The target was a DUF1284 domain-containing protein from a Thermoprotei archaeon, and the binder was a nanobody; residues are numbered sequentially along each chain.

Target sequence: MARLRGHHLICLHFFKPEALGEAFASKARHVLSRLESGEPIIVVDDADEVCSACPYLRGDECAYSEGAEEEIKAMDRDALKLLGLEKGAVTTWSYVKEKVSNVIGEWRSKYCSECEWNKSCFGA

Starting nanobody sequence: EVQLVESGGGLVQAGGSLGLSCSASGLTSSDYSFGWYRQAPGKQREFVARIYSSNHPLYADTVKGRFTISRDNAKNTVYLQMNSLKPEDTAVYYCSSRESRLNQYWGQGTLVTVSS

A model of the two together, with the target as the first chain:
């Protein structure tokens, strides 16, 4: 099973992984290929397989900014609420993709305006 | 130059309430969020709450249901209403602002002491 945290269930549909370097891009593409082939997803609340190649990972926590992991966990919980999922749920990428299409407008409105990668994800 | 000034800290008994405020000046964008963080002695600074430019609030699990973040855009001011306070909430509370380019600015902090 692929382990994914809440905000990755939304953002990985749009994120251009080259933005975080070749190691991250290679890992992200590998995970996405497995998901598109139908590998089941287990929802987690901590650093997942994609995080393992992230340049901001320090130990088992995201260090994007001070206190980032706790903020990201809160974003993860909101992502799961929007998707109708809970920690420990088993789902598929195709199910998640369908749900994301219905909630992406709200997600963008809440979080994406100050995100460094907003233009890369959504164009323009 | 961006400047953030916190106020409202003090001594309060467990179970009590306290309101913090933070005034921002020098912000050049209207598309920014405010955050509250706290640091207890000997611990790392931790996330408490953030209110995004969309007016969407986000809370750490340890404060959800007890704390309320709000903002007044006309005054460039963020508030943190803290209810049902516990001794574990004792910390220096820091205001932050974050522009859309992820530039984050910090205030100097205000001490909150919750006595048992």
């Amino acid at each position: 099973m692929a382990r994914l945290r809440g905000h990755h269930l939304i953002c990985l549909h749009f994120f251009k992984p080259e933005a975080l370097g070749e190691a991250f891009a290679s890992k992200a593409r590998h995970v996405l290929s497995r998901l598109e082939s139908g590998e089941p997803i287990i929802v987690v609340d901590d650093a997942d397989e994609v995080c393992s190649a992230c340049p901001y990972l320090r130990g088992d926590e995201c260090a994007y900014s001070e206190g980032a992991e706790e903020e990201i966990k809160a974003m993860d919980r909101d992502a799961l609420k929007l998707l109708g999922l809970e920690k420990g749920a088993v789902t598929t990428w195709s199910y998640v993709k369908e749900k994301v299409s219905n909630v992406i407008g709200e997600w963008r409105s809440k979080y994406c305006s100050e995100c460094e990668w907003n233009k890369s994800c959504f164009g323009a | 130059e961006v400047q953030l000034v916190e106020s409202g800290g003090g001594l309060v008994q467990a179970g009590g309430s306290l309101g913090l405020s933070c005034s921002a000046s020098g912000l050049t964008s209207s598309d920014y969020s405010f955050g509250w963080y706290r640091q207890a002695p000997g611990k790392q600074r931790e996330f408490v709450a953030r209110i995004y430019s969309s007016n969407h609030p986000l809370y750490a699990d340890t404060v959800k249901g007890r704390f309320t973040i709000s903002r007044d855009n006309a005054k460039n001011t963020v508030y943190l209403q803290m209810n049902s306070l516990k001794p574990e909430d004792t910390a220096v509370y820091y205001c932050s602002s974050r522009e859309s380019r992820l530039n984050q600015y910090w205030g100097q902090g205000t001490l909150v002491t919750v006595s048992s």

The structures and binding outcomes described here were all computed, the outcomes being estimated from predicted interfaces, and none has been measured.

The first substitution was Tyr52 to Trp, in CDR2 of the nanobody. The Trp52 variant was predicted to leave this binder far less able to bind the target. In the parent, Tyr52 hydrogen-bonded to target Glu71 and lay against target Tyr111 and Glu114. Trp52 kept both neighbours, but its hydrogen bond went to Glu114 instead, and binder Ser53 lost its hydrogen bond to target Ser113. The loss of the polar link to Glu71 may explain the result. The parent was retained.

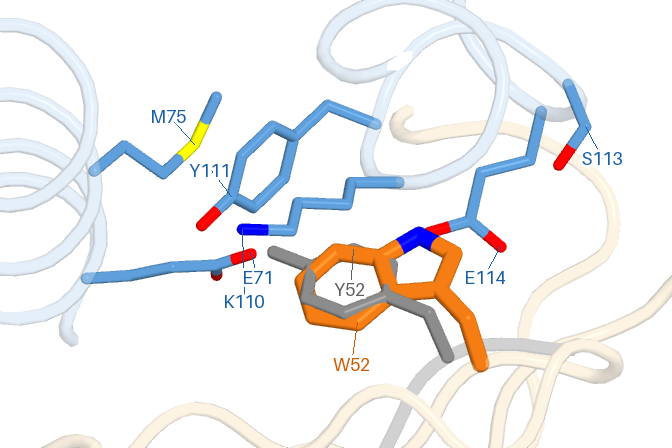
Close-up of Tyr52 to Trp, with the old side chain in gray, the new one in orange and target residues, including Glu71, Tyr111 and Glu114, in blue. Throughout, dashed lines are the polar contacts of just the one model drawn; some don't hold up in repeat predictions, and the text doesn't count them.

The next variant carried Leu58 to Thr, also in CDR2. Against the target, the Thr58 form was predicted to perform worse than the parent. Leu58 had rested against target Ala74, Met75 and Tyr111, a largely hydrophobic surface. Thr58 made only marginal contact with Ala74. A shorter, more polar side chain probably filled this site poorly, and Leu58 was kept.

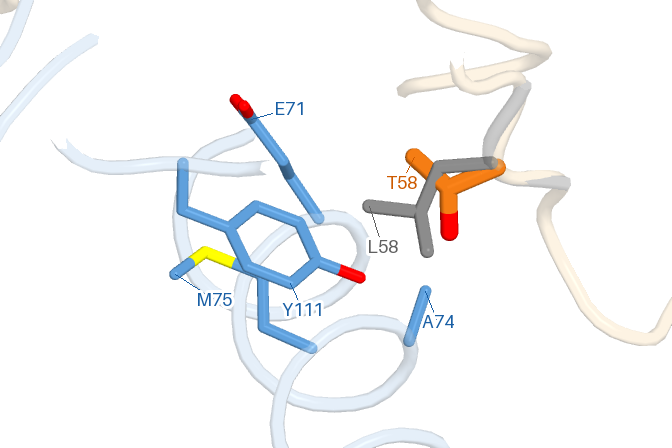
Close-up of Leu58 to Thr, with target residues Glu71, Ala74, Met75 and Tyr111.

His56 to Tyr was then tried in the same loop. In my reading, this substitution was a loss for predicted binding. His56 had lain against target Lys110 and Tyr111 and hydrogen-bonded to Tyr111. Tyr56 stayed beside both residues but directed its hydrogen bond to target Asp78, while binder Leu58 lost its contact with Tyr111. The bulkier ring may have disturbed its neighbour, although the contacts alone do not settle the matter. The parent was unchanged.

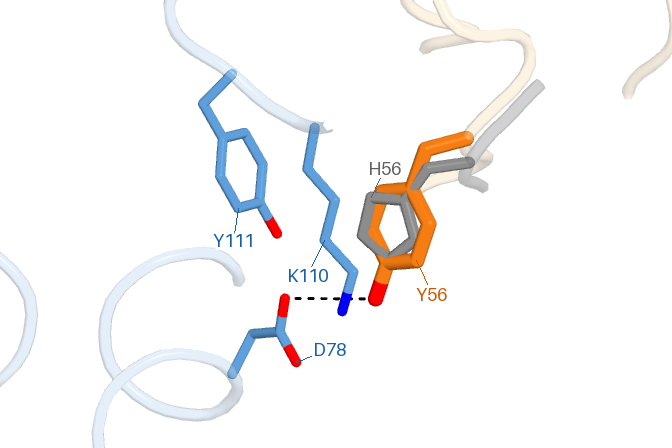
Close-up of His56 to Tyr, with target residues Asp78, Lys110 and Tyr111.

Position 58 was revisited with Leu58 to Trp. The Trp58 variant was predicted to leave the binder far less able to bind the target. The model could not place the new side chain with confidence, so no reliable contacts replaced those of Leu58 with target Ala74, Met75 and Tyr111. Trp is much larger than Leu, and it may simply have been too big for the space. Leu58 remained in the parent.

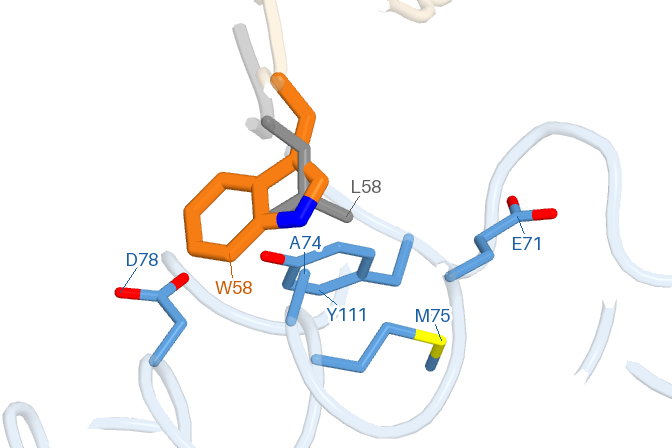
Close-up of Leu58 to Trp, with target residues Glu71, Ala74, Met75, Asp78 and Tyr111.

A second substitution at position 56 was His56 to Val. Against the target, the Val56 form was predicted to perform worse than the parent. Val56 still touched target Lys110 but gave up both the contact and the hydrogen bond with target Tyr111. Elsewhere, binder Ser53 lost its hydrogen bond to target Ser113, and binder Leu102 its contact with target Tyr64. A purely hydrophobic side chain is a doubtful partner for a charged lysine, which may account for part of the loss. His56 was retained.

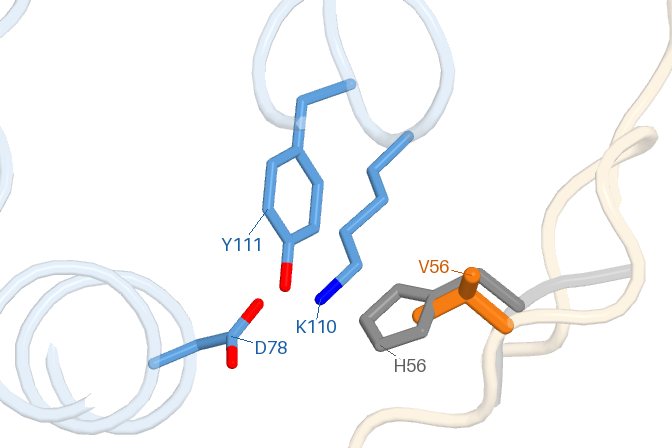
Close-up of His56 to Val, with target residues Asp78, Lys110 and Tyr111.

In CDR1, Ser33 was changed to Asp. This, as I read it, was a loss for predicted binding. Both the backbone and the side chain of Ser33 had hydrogen-bonded to target Glu114, whereas Asp33 made only slight contact with it. New contacts appeared nearby, between binder Arg50 and target Glu71 and between the backbone of binder Ser53 and Glu114, but they evidently did not compensate. Two negative charges facing each other offer a likely reason. The parent kept Ser33.

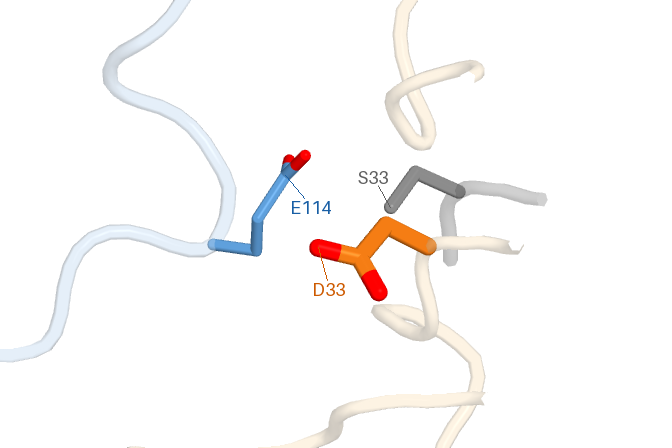
Close-up of Ser33 to Asp, with target residue Glu114.

Attention moved to CDR3 with Leu102 to Pro. The Pro102 variant was predicted to leave the binder better able to bind the target, and it became the new parent. The contacts do not explain why. Leu102 had lain against target Tyr64 and Glu116, and Pro102 held no steady contact with the target. Binder Ser33 also lost its side-chain hydrogen bond to Glu114, Tyr52 its contact with Glu114, and Asp61 its contact with target Arg77. The one gain was a hydrogen bond from the backbone of Ser53 to Glu114.

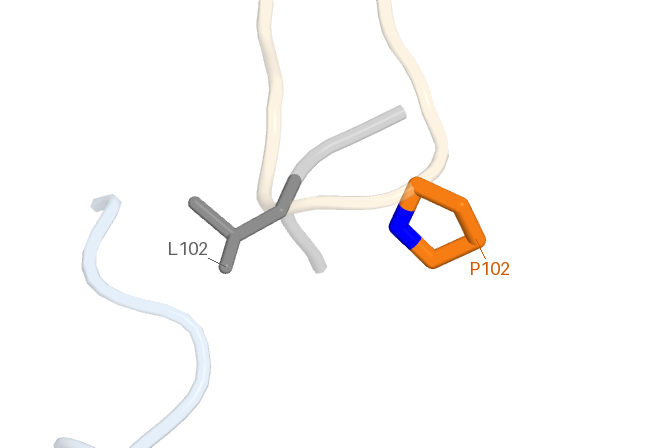
Close-up of Leu102 to Pro, with the old binder laid onto the new pose and no target residue near enough to be drawn.

Glu99 to Asp followed, again in CDR3. Against the target, the Asp99 form was predicted to perform on a par with the parent. Glu99 had only grazed target Glu114, and Asp99 did the same, while neighbouring binder Ser100 came to rest against Glu114. The substitution kept the negative charge and shortened the side chain at a position with little contact to lose, which fits the small effect. Glu99 stayed in the parent.

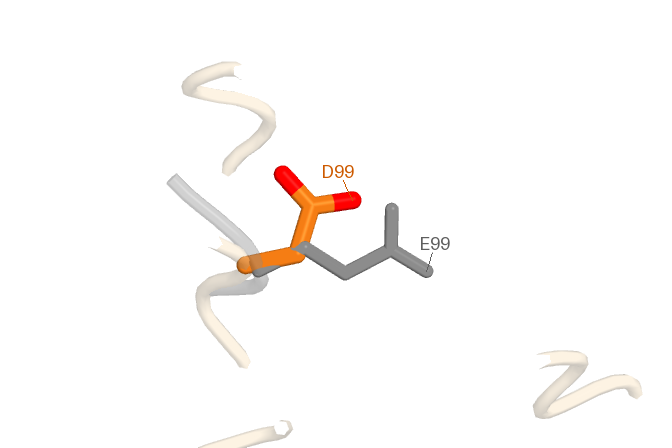
Close-up of Glu99 to Asp, with no target residue near enough to be drawn.

The next variant combined Tyr52 to Gly in CDR2 with Glu99 to Asp and Arg101 to Gln in CDR3. Together, I take these substitutions to be a large loss for predicted binding. In the parent, Tyr52 hydrogen-bonded to target Glu71 and lay against target Tyr111, and Arg101 lay against target Tyr64. None of the three new residues could be placed with confidence. Since Glu99 to Asp alone had changed little in this same parent, the damage probably came from Tyr52 to Gly, Arg101 to Gln or both; glycine has no side chain with which to replace tyrosine's contacts. The parent stood.

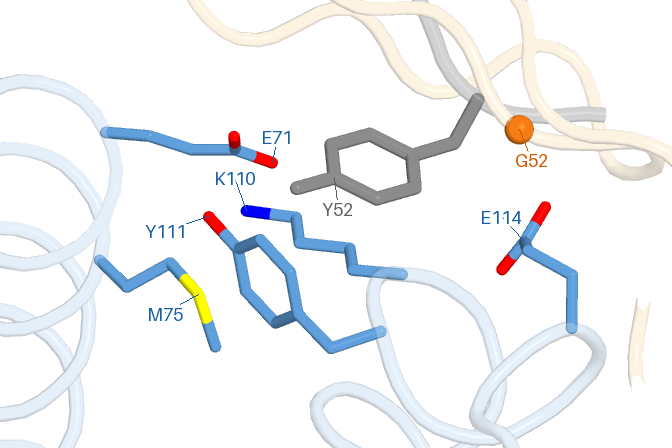
Close-up of Tyr52 to Gly, with target residues Glu71, Met75, Lys110, Tyr111, Ser113 and Glu114.

Ser54 to Asn was then made in CDR2. The Asn54 variant was predicted to leave the binder better able to bind the target, and it replaced the parent. The side chain of Ser54 had hydrogen-bonded to the backbone of target Ser109 and Lys110. Asn54 kept the bond to the Ser109 backbone and lay against Lys110. Binder Ser33, Tyr52 and Arg98 all regained or made contacts with target Glu114, although Ser53 lost its hydrogen bonds there. The longer polar side chain may have covered this edge of the target more fully.

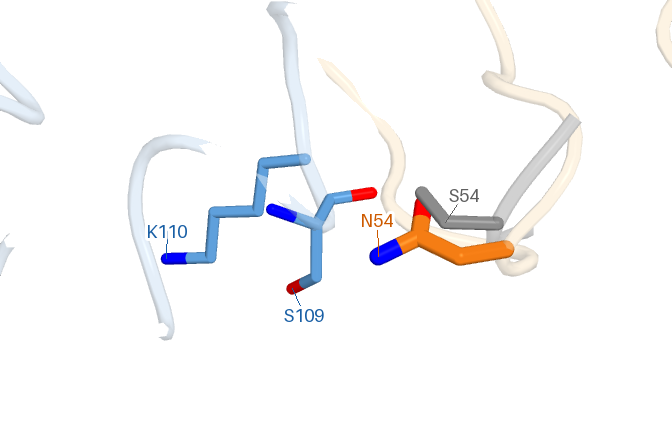
Close-up of Ser54 to Asn, with target residues Ser109 and Lys110.

The same position was changed again, from Asn54 to Glu. Against the target, the Glu54 form was predicted to perform about as well as the parent. Glu54 lost the hydrogen bond to the Ser109 backbone and the contact with Lys110, but lay against Ser109 itself. Both side chains are polar and longer than serine, which may be why they came out alike. Asn54 was kept.

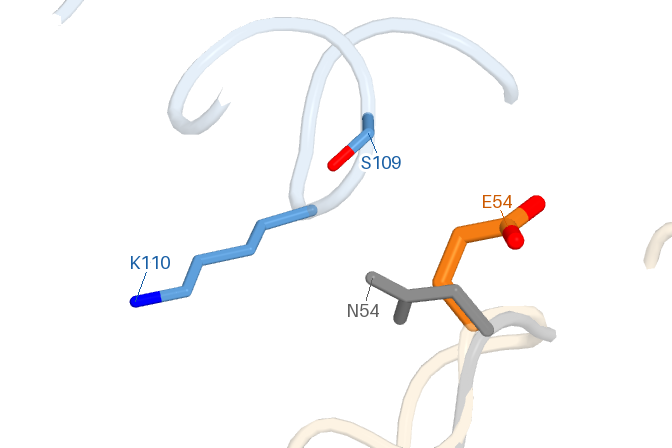
Close-up of Asn54 to Glu, with target residues Ser109 and Lys110.

Another combined variant carried Ser33 to Gly in CDR1, His56 to Tyr in CDR2 and Ser100 to Asp in CDR3. I read this set as a large loss for predicted binding. Gly33 could reach target Glu114 only through its backbone, Tyr56 again hydrogen-bonded to target Asp78 rather than Tyr111, and Asp100 lost the slight contacts Ser100 had made with Glu114, Cys115 and Glu116. Binder Arg98 also lost its salt bridge with Glu114, although Arg50 formed one. His56 to Tyr had been unfavourable alone in an earlier parent, but the shares of the three cannot be separated. None was carried forward.

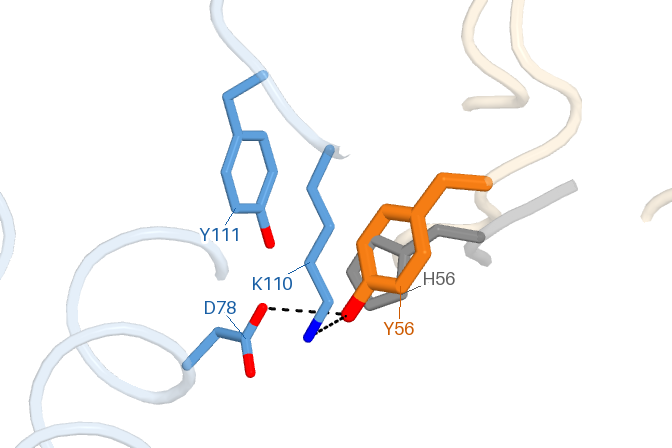
Close-up of His56 to Tyr from the combined variant, with target residues Asp78, Lys110 and Tyr111.

Tyr59 to Phe, in CDR2, removed a single hydroxyl group. The Phe59 variant was predicted to leave the binder about as able to bind the target as before. Tyr59 had met target Arg77 through a backbone hydrogen bond, and Phe59 preserved it. The side-chain hydroxyl made no listed contact with the target, so its removal would be expected to matter little. Binder Asp61 did lose a salt bridge with Arg77, without an evident penalty. Tyr59 stayed.

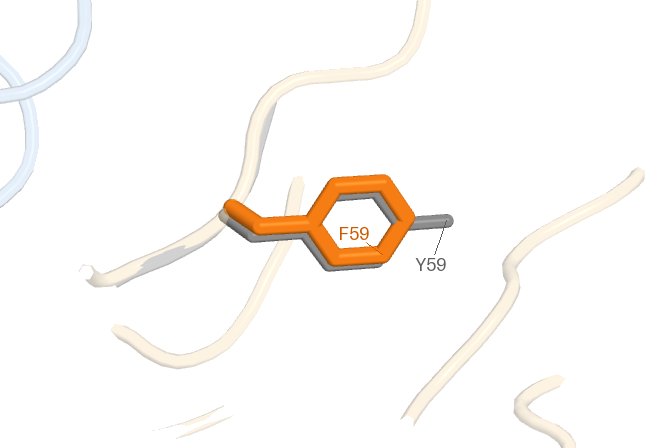
Close-up of Tyr59 to Phe, with no target residue near enough to be drawn.

Ser33 in CDR1 was next changed to His. Against the target, the His33 form was predicted to perform far worse than the parent. Ser33 had hydrogen-bonded to target Glu114, and the model found no dependable position for His33. The much larger ring may not have fitted where serine did. The parent again kept Ser33.

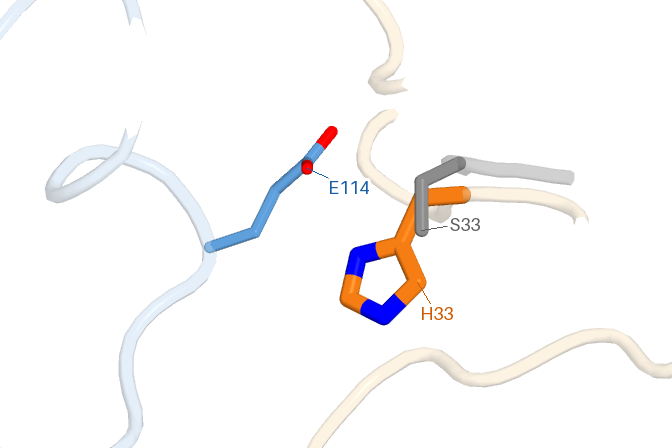
Close-up of Ser33 to His, with target residue Glu114.

Three substitutions then came together: His56 to Gln in CDR2, and Glu99 to Lys and Ser100 to Thr in CDR3. I judge the set to be a gain for predicted binding, and it became the new parent. Gln56 kept the contact with target Lys110 but not those with Tyr111. Lys99, like Glu99, only skirted target Ser113 and Glu114, while Thr100 settled against target Glu116. Binder Tyr52 gained contact with Lys110, and Asn54 now bonded to the side chain of Ser109 rather than its backbone. Placing a positive charge near acidic Glu114 is plausible chemistry, but the credit cannot be divided among the three.

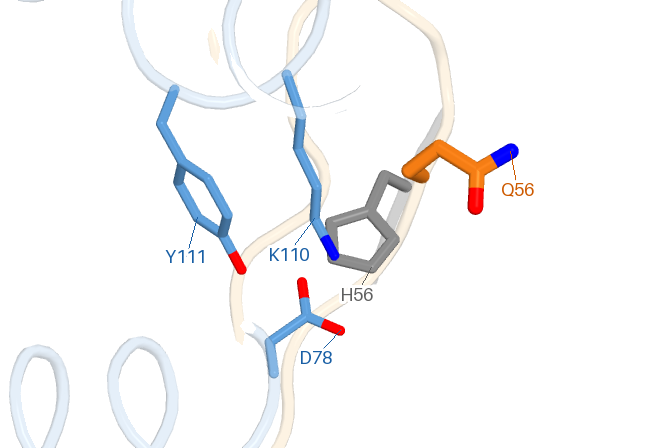
Close-up of His56 to Gln from the combined variant, with target residues Asp78, Lys110 and Tyr111.

Leu58 to Phe returned to the CDR2 site facing target Ala74, Met75 and Tyr111. The Phe58 variant was predicted to leave the binder far less able to bind the target. As with Trp58, the new side chain could not be placed with confidence. Phenylalanine is hydrophobic, as leucine is, so its larger aromatic ring is the likelier difficulty. Leu58 was kept.

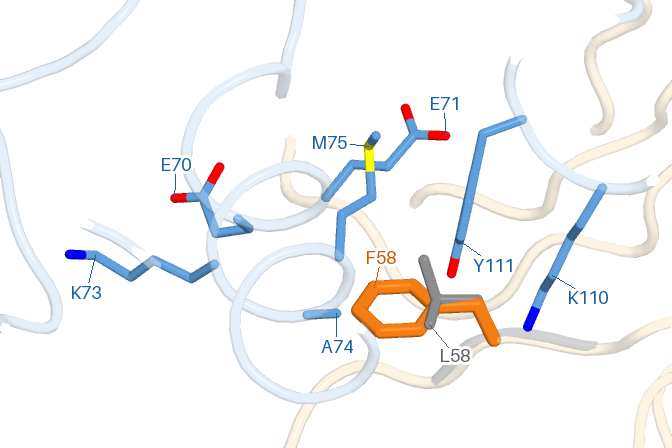
Close-up of Leu58 to Phe, with the variant laid onto the parent's pose and target residues including Ala74, Met75 and Tyr111.

The best design overall was therefore the parent carrying Leu102 to Pro, Ser54 to Asn, His56 to Gln, Glu99 to Lys and Ser100 to Thr, which was predicted to bind far better than the starting nanobody.

Sequence of the best design: EVQLVESGGGLVQAGGSLGLSCSASGLTSSDYSFGWYRQAPGKQREFVARIYSNNQPLYADTVKGRFTISRDNAKNTVYLQMNSLKPEDTAVYYCSSRKTRPNQYWGQGTLVTVSS

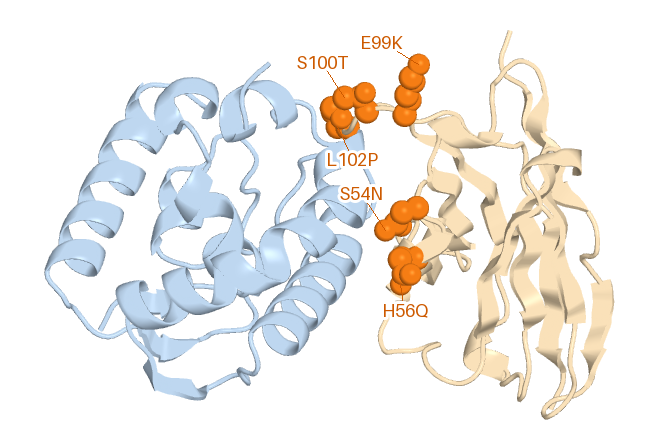
The whole complex, with the target in pale blue, the binder in pale orange and the side chains that differ from the start as orange spheres.

Taken together, the predictions favour a binder that meets this target's acidic residues with arginine and its small hydrophobic patch with leucine. In the best design, binder Arg45, Arg50 and Arg98 formed salt bridges with target Glu66, Glu71 and Glu114, though none of the three was varied, so their importance is inferred from contacts alone. Position 58 was the most clearly defined: Leu58 suited target Ala74, Met75 and Tyr111, whereas smaller, polar threonine and the larger aromatics were all disfavoured. At position 52 the predictions favoured tyrosine, which combined a hydrogen bond to Glu71 with contact against Tyr111; tryptophan was much worse, and glycine failed in a combination.

Position 33, facing Glu114, appeared to need a small polar side chain. Serine was preferred to aspartate and histidine, and glycine appeared only in an unfavourable combination. At position 54, asparagine improved on serine and glutamate matched it, which suggests a longer polar side chain near Ser109 and Lys110. At position 56, tyrosine and valine were unfavourable, while glutamine was acceptable within a favourable set. Proline at position 102 was favoured for reasons the contacts do not reveal, and the change from Glu99 to Lys remains promising but untested alone. The predictions thus advise against added negative charge opposite Glu114 and against bulk at positions 33 and 58.